User: The target is a DUF2808 domain-containing protein from an unclassified Synechocystis, possibly just one domain of it, and the binder is a 68-residue minibinder.

Target: MKKILIASLIASFLPMGFINSSAFGYDIKSGALPSYARVKNSTHYFTVNVPKMGLSSLTIQIPKGVKINGEVKVDNQYNQPINGNFSIKNNQVIIDFLSPVSDSDTLIISLKSVRTTGFSENWIYRIYGTMAKLNETIPLGSRQVQTYD

Starting design: ESIWDAIYLIEVILPDDGKLKPWSGYLPIRRKGDRLILVFILTNDPDNMTDEEYIDAFAEARKIALAN

Predicted complex (target, then binder):
């Protein structure tokens, strides 16, 4: 029998190390092509699983030492393009989808003409999505892109 | 307009008819001064949740958070 529980907890603002979160049931891939460091035309890519309530937008926090000089491309798992308005500001990639993206899709995000300012490194992107049906923003996890000398 | 400082997708092990089972859903969190207001929205059957049920659950969570 399906049950729904709504319960609240009020806690003092001290370090709250006992609150945990996780993404579950998602297939996560990421990488750089080419993967060597300090390349002007590298593509950094990663997958995003669309949450149950869909997505109206994505925000991707760009790690320090990474500059994106090219376009942002979004495809689904069938390599079909997903249309949106893409911008980069305040060290964030902002993707506003023209139509809500369904939870039946997996998105492949490609950041073109990426330049890194260091040697070999693990570049950590933090991904947030705004749920289309709730208009609320949630973290969708981090994506690690490794580059080599 | 969102009142939440964070919303997490969560899975929690809770009793369901005397047995421990996974419950999944959302944890919206609102900061009010030096306090955090956490509102757990959980179901034992996430595959059968409707959009309206989640919308209604978030509306109730907002009501709870703003009352405190």
């Amino acid at each position: 029998m399906k049950k729904i529980l709504i319960a609240s907890l009020i806690a003092s603002f001290l370090p709250m190390g006992f609150i945990n979160s996780s993404a579950f049931g998602y297939d996560i891939k990421s990488g750089a092509l080419p993967s060597y460091a300090r390349v002007k035309n590298s593509t950094h890519y990663f997958t995003v699983n669309v949450p149950k309530m869909g997505l109206s937008s994505l925000t991707i926090q760009i790690p320090k030492g990474v500059k994106i000089n090219g376009e942002v491309k979004v495809d689904n798992q069938y390599n079909q393009p997903i249309n949106g308005n893409f911008s980069i500001k305040n060290n964030q990639v902002i993707i506003d989808f023209l139509s809500p993206v369904s939870d039946s899709d997996t998105l492949i995000i490609s950041l073109k003409s990426v330049r890194t300012t260091g040697f070999s490194e693990n570049w950590i992107y933090r991904i947030y999505g705004t749920m289309a049906k709730l208009n609320e923003t949630i973290p969708l996890g981090s994506r690690q892109v490794q580059t080599y000398d | 307009e969102s009142i939440w400082d964070a919303i997490y997708l969560i899975e929690v092990i809770l009793p369901d008819d005397g047995k421990l089972k996974p419950w999944s859903g959302y944890l919206p969190i609102r900061r009010k001064g030096d306090r955090l207001i956490l509102v757990f929205i959980l179901t034992n059957d996430p595959d059968n949740m409707t959009d309206e049920e989640y919308i209604d659950a978030f509306a109730e969570a907002r009501k709870i958070a703003l009352a405190n």

How does the binder sit?

Reply: Its fourth strand pairs with the target's N-terminal strand, through backbone hydrogen bonds from binder Leu36, Leu38, Phe40 and Leu42 to target Ala11, Leu9, Ala7 and Leu5. Acidic binder residues meet target Lys2, Lys3 and Lys133. The binder's helix lies against target Met53 and Leu134, and its first strand against target Ile138 and Pro139.

All structures and binding effects here are a model's presumably reasonable guesses, not measurements. Each mutant alters the binder and is compared with the current lead, initially the starting design.

User: What does Arg35→Lys do to binding?

Reply: Nothing notable; predicted binding holds steady, and the lead stays. Both residues rest against target Ile10 from the fourth strand, so either long, positive side chain seems to serve.

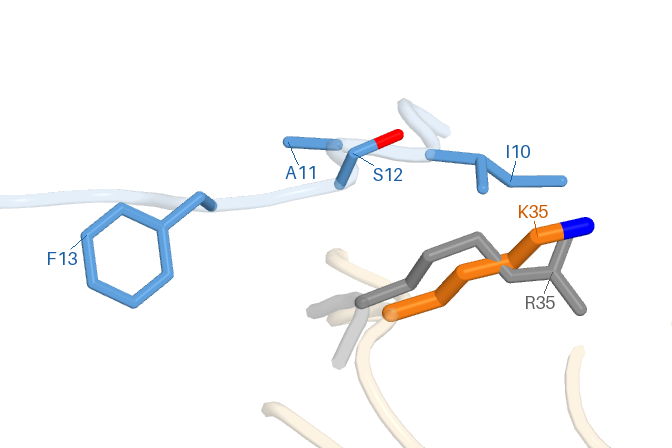
Arg35→Lys near target Ile10 and Ser12, with the old side chain gray, the new one orange and target residues blue. Throughout, dashed lines are the polar contacts of just the one model drawn; only those that persist from model to model count as bonds in the text.

User: Explain briefly how Glu60→Trp changes binding.

Reply: It leaves predicted binding about as is, so it is set aside. Glu60, in the helix, lies against target Ile6, which the bulkier tryptophan only grazes. Binder Trp23 gains contact with target Leu5, perhaps offsetting that.

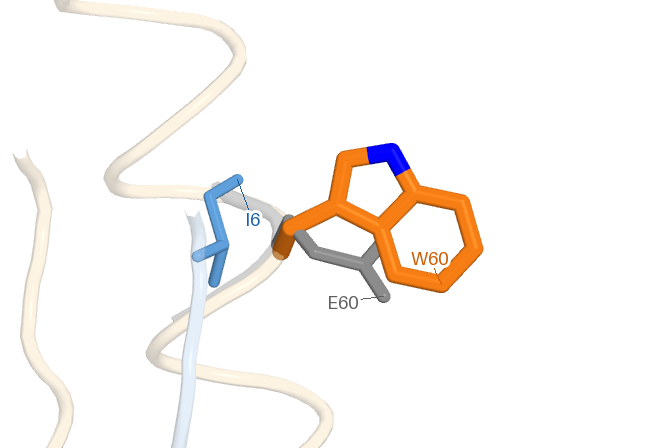
Glu60→Trp beside target Ile6.

User: What consequence do Tyr8→Gln, Ser24→Met and Asn44→Tyr have together?

Reply: Predicted binding becomes much weaker, and the binder has no reliable placement. In the lead, Tyr8 touches target Ser21 and Pro139, Ser24 has no lasting contact, and loop residue Asn44 hydrogen-bonds to the backbone of target Met1 and Lys3. Losing either the Tyr8 ring or the Asn44 amide could hurt, but their effects cannot be separated.

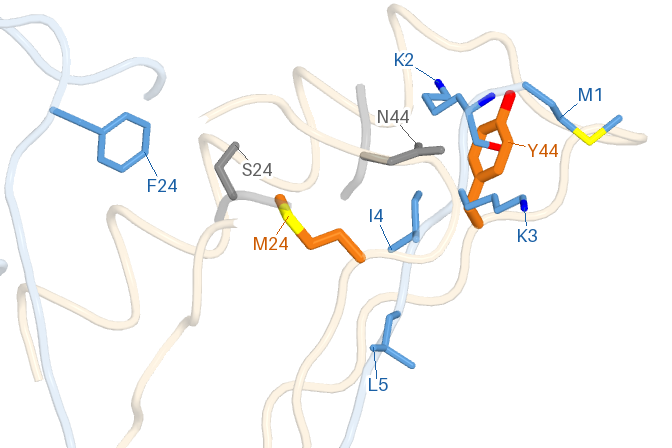
Asn44→Tyr and Ser24→Met laid onto the lead's pose, with target Met1 to Leu5 and Phe24.

User: Are Tyr8→Met, Arg31→Gln and Arg35→Leu likely to make the binder stickier?

Reply: No, likely less sticky, and the modelled pose is uncertain. The arginines, on the third and fourth strands, lie against target Phe13 and Ile10 respectively. This mutant removes both charges and, like the previous one, the Tyr8 ring. That casts suspicion on position 8 without isolating it.

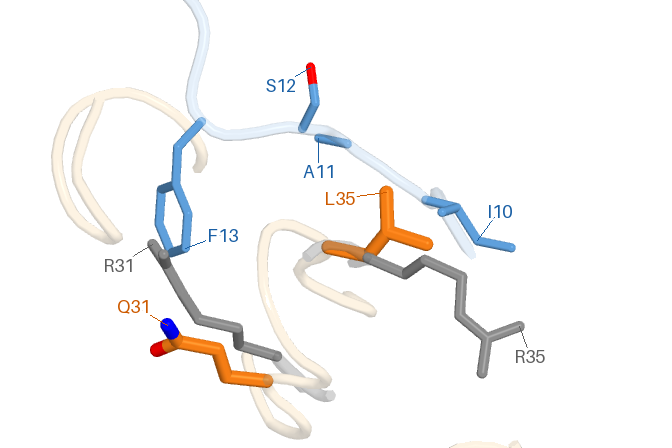
Arg35→Leu and Arg31→Gln near target Ile10 and Phe13.

User: What does Ala57→Leu do to binding?

Reply: Predicted binding hardly moves, and the lead is unchanged. The helix alanine only brushes target Ile6, while leucine reaches target Ile4. Binder Ile29 gains target Met16, and binder Val39 and Ile41 gain target Ile6. However, binder Arg31 loses target Phe13 and binder Glu53 loses target Ile4, so the changes may cancel.

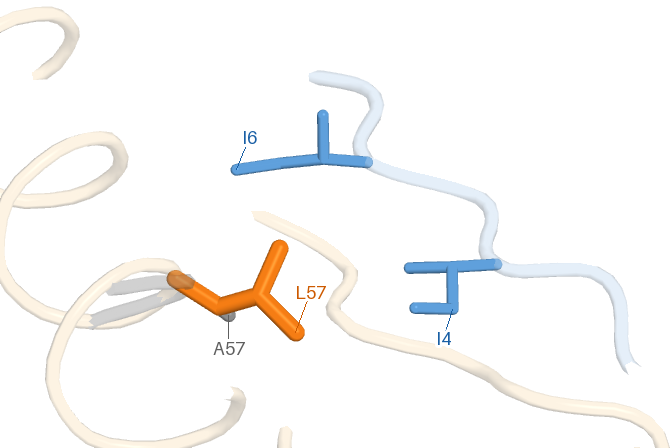
Ala57→Leu with target Ile4 and Ile6.

User: Explain how Val39→Leu, Asp45→Trp and Glu53→Tyr change binding.

Reply: They sharply erode predicted binding, leaving no trustworthy pose. Val39 only skims the target's strand, but loop residue Asp45 touches target Lys2, and helix residue Glu53 forms a salt bridge with it while contacting target Ile4. Replacing both acids with aromatics plausibly leaves that lysine without a partner, though no single substitution can be blamed.

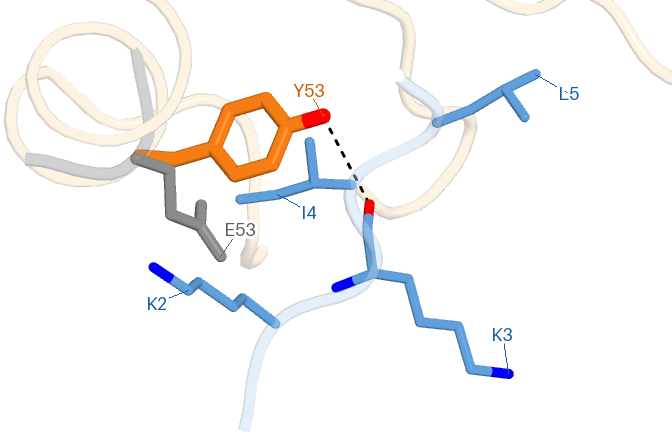
Glu53→Tyr near target Lys2 and Ile4.

User: What consequence does Asp51→Ser have for binding?

Reply: Predicted binding becomes much stronger, and this mutant is now the current lead. Asp51, in the helix, forms a salt bridge with target Lys133; serine keeps the contact through a hydrogen bond. Binder Tyr26, Leu36 and Leu38 gain target Met53, Leu14 and Pro15 respectively, while binder Arg31 loses target Phe13. The small, neutral side chain may let hydrophobic surfaces settle together, outweighing the lost charge pair.

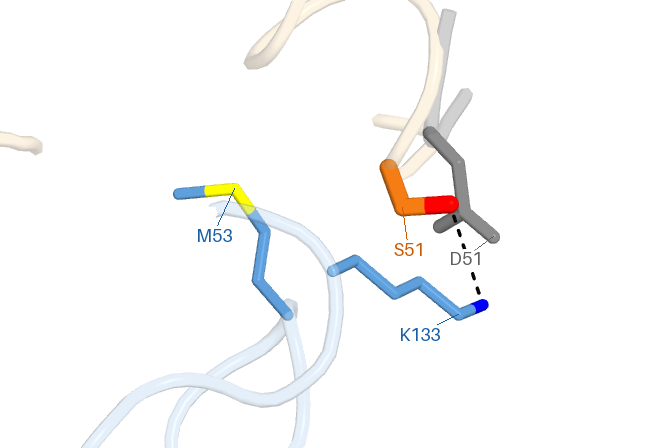
Asp51→Ser with target Met53 and Lys133.

User: Are Ile10→Glu, Glu11→Asp and Ser51→Pro likely to make it stickier?

Reply: No, likely far less sticky, with no dependable pose. Binder Ile10 and Glu11, on the first strand, contact target Ile19 and Ala23. Glutamate puts charge at a hydrophobic contact, aspartate shortens the reach, and proline lacks the hydroxyl that serine offers target Lys133. Any of these could contribute.

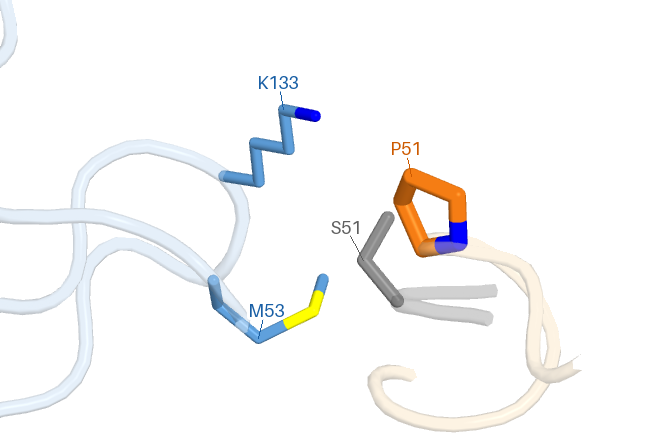
Ser51→Pro with target Met53 and Lys133.

User: What does Leu9→Tyr do to binding?

Reply: It greatly weakens predicted binding, so the Ser51 design remains the lead. Binder Leu9, on the first strand, touches target Phe24 and Ile138; tyrosine keeps only Phe24. Binder Leu38 also loses target Pro15, and binder Phe40 loses target Leu9 and Phe18. The larger ring may disturb nearby packing in this particular sequence, though the contacts do not settle the cause.

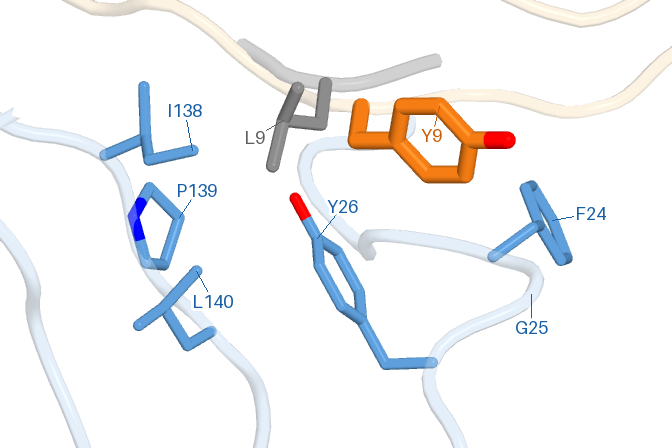
Leu9→Tyr among target Phe24, Ile138 and Pro139.

User: Explain how Asp34→Leu, Leu38→Glu and Pro46→Gln change binding.

Reply: Predicted binding falls steeply, and the binder's position becomes unclear. Loop residues Asp34 and Pro46 only graze target Ser12 and Lys52. Leu38 pairs with the backbone of target Leu9 and leans on target Pro15, so charge in that nonpolar spot is a plausible, unproven cause.

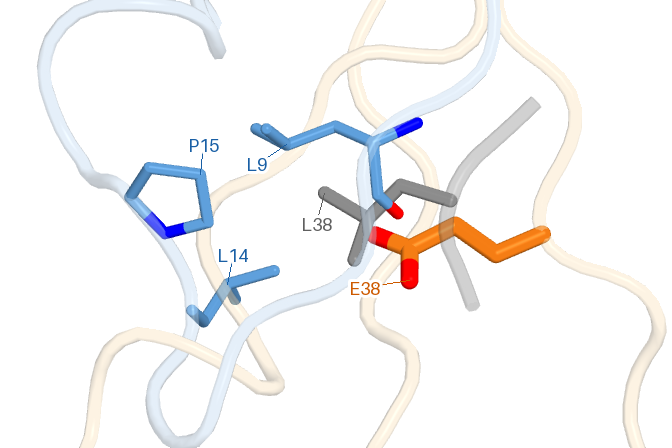
Leu38→Glu laid onto the lead's pose, with target Leu9, Leu14 and Pro15.

User: What consequence do Leu9→Tyr, Arg35→Lys and Glu60→Trp have in combination?

Reply: Predicted binding becomes stronger, and all three join Ser51 in the current lead. Tyr9 again keeps target Phe24 and loses Ile138. Lys35 stays against target Ile10 but lacks the hydrogen bond that Arg35 makes to target Ser12 in the Ser51 design. Trp60 has less contact with target Ile6 than glutamate does.

These contacts do not explain the gain. Tyr9 alone is predicted to be very harmful, and the others are each neutral in the starting design, so their effects seem to depend on the surrounding sequence.

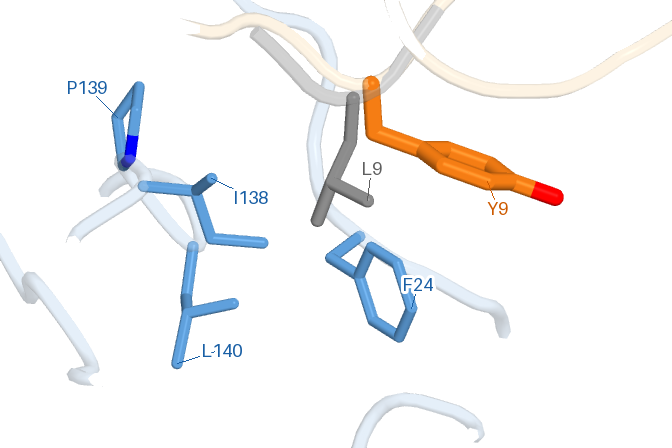
Leu9→Tyr with target Phe24, Ile138 and Pro139.

User: Are Ile29→Gln, Phe40→Asn and Leu42→Met likely to make the binder stickier?

Reply: No, likely much less sticky, and the model cannot place it with confidence. Ile29 has no consistent target contact, but Phe40 and Leu42 pair with the backbone of target Ala7 and Leu5, and Leu42 also nestles against Leu5. Asparagine favors strands less than phenylalanine does, so the pairing may suffer, although the other substitutions could matter too.

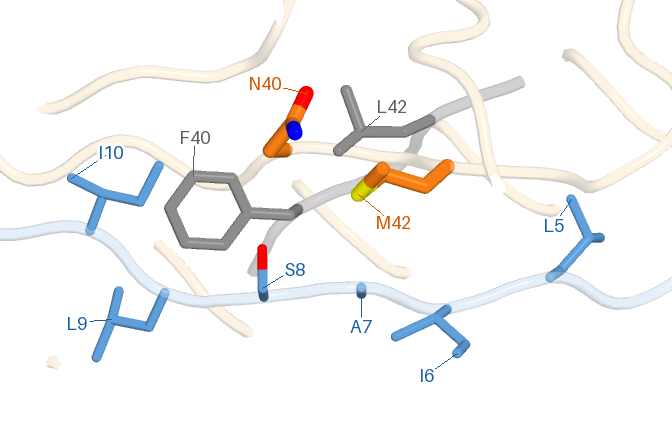
Phe40→Asn and Leu42→Met along target Leu5 to Ile10.

User: What do Ile37→Thr, Asp45→Ala and Ser51→Asn do to binding?

Reply: They weaken predicted binding severely, with no convincing pose. Ile37 lightly touches target Leu9 and Ile10, Asp45 lies against target Lys2, and Ser51 now contacts target Met53 as well as Lys133. Asparagine can hydrogen-bond but may be too large there. The mutant also loses an acid and a hydrophobic strand residue, so the cause stays open.

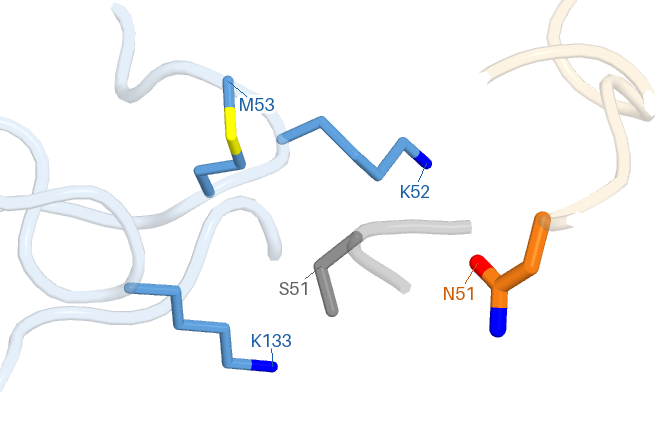
Ser51→Asn laid onto the lead's pose, with target Lys52, Met53 and Lys133.

User: Explain briefly how Ile64→Pro changes binding.

Reply: It heavily erodes predicted binding, and no clear pose emerges. Ile64 makes only glancing contact with target Ile6 and Ser8, but it sits in the helix. Proline cannot donate a backbone hydrogen bond, so the damage probably comes through the binder's fold.

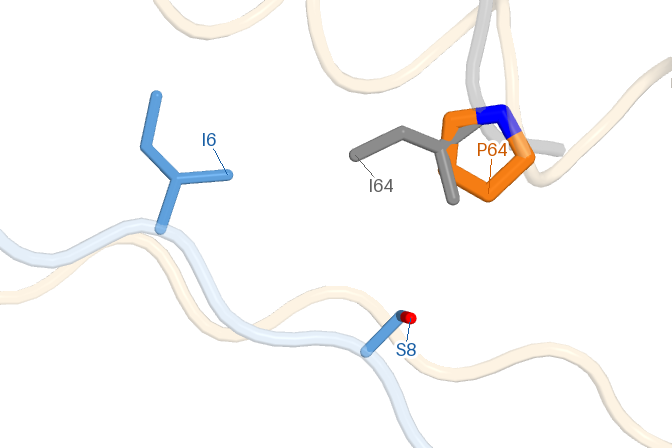
Ile64→Pro laid onto the lead's pose, near target Ile6 and Ser8.

User: What consequence does Tyr54→Glu have for binding?

Reply: Predicted binding becomes far weaker. Both residues touch target Lys52 and Met53 from the helix, but with glutamate, binder Ser51 loses target Met53. An aromatic ring presumably covers the methionine and the lysine's carbon chain better than a carboxylate, despite the attraction of opposite charges.

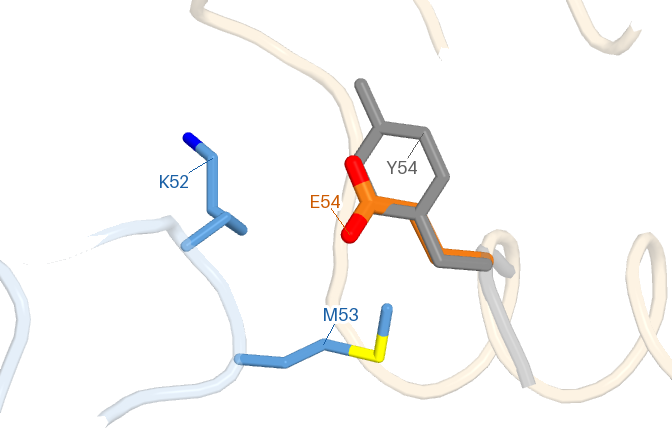
Tyr54→Glu with target Lys52 and Met53.

User: Is Asp47→Gln likely to make the binder stickier?

Reply: No, likely unchanged, and it is not carried forward. Either loop residue only brushes target Lys52, which suggests this charge contributes little.

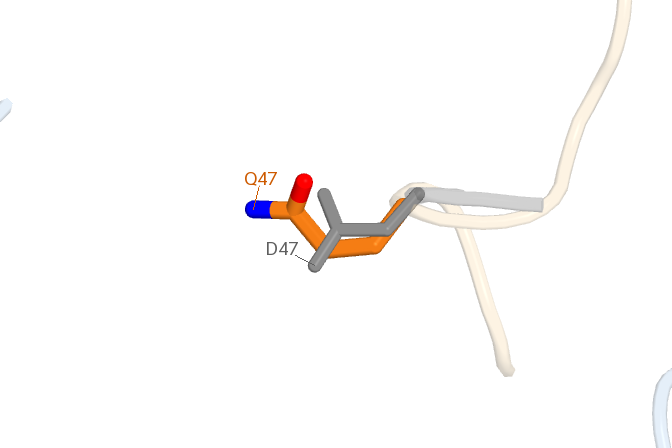
Asp47→Gln, with no target residue close enough to be drawn.

User: What does Ser2→Arg do to binding?

Reply: It weakens predicted binding greatly. Ser2, in the binder's opening loop, hydrogen-bonds to target Glu136, whereas arginine finds no stable partner despite its complementary charge. Binder Arg31 regains target Phe13, but binder Leu36 loses target Leu14 and binder Ser51 loses target Met53. The short hydroxyl may help hold the binder in position.

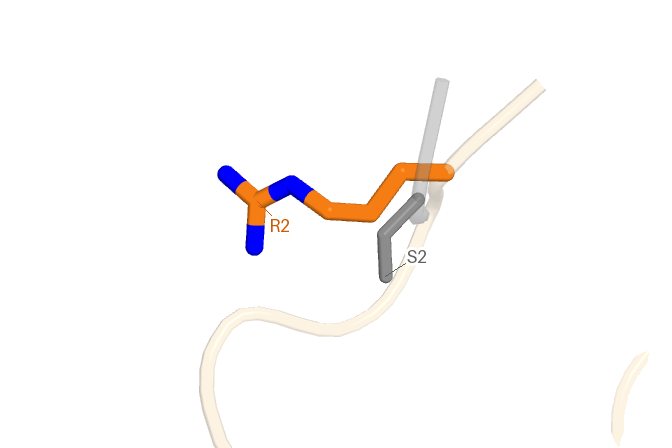
Ser2→Arg with the old binder laid onto the new pose and no target residue close enough to be drawn.

User: Which design comes out best?

Reply: The one carrying Leu9→Tyr, Arg35→Lys, Asp51→Ser and Glu60→Trp. It is predicted to bind far better than the start, with a confidently modelled interface.

Final design: ESIWDAIYYIEVILPDDGKLKPWSGYLPIRRKGDKLILVFILTNDPDNMTSEEYIDAFAWARKIALAN

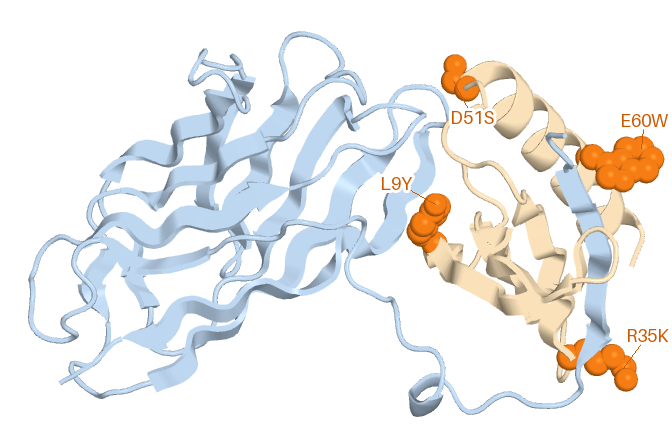
The whole final complex, with the target pale blue, the binder pale orange and side chains that differ from the start as orange spheres.

User: What does this target want from a binder?

Reply: The predictions favor a strand that pairs with target Leu5 through Ala11, with hydrophobic side chains at binder positions 36, 38, 40 and 42. Around target Lys2 and Lys3, they favor keeping binder Asn44 and the acids Asp16, Asp17, Asp45 and Glu53. That advice rests on contacts and combined substitutions, as does keeping binder Tyr8 against target Pro139.

Single substitutions give firmer support to serine at binder position 51 beside target Lys133, an aromatic ring at 54 against target Lys52 and Met53, and serine at 2 for target Glu136. Binder positions 35, 47, 57 and 60 tolerate the individual replacements tried, while Tyr9 is favored only in the company of Lys35 and Trp60.

The predictions argue against proline within the helix and against making the hydrophobic strand contacts polar. They also discourage choosing residues by charge alone: at binder positions 2, 51 and 54, a neutral side chain is predicted to do better than one whose charge complements the neighboring target residue.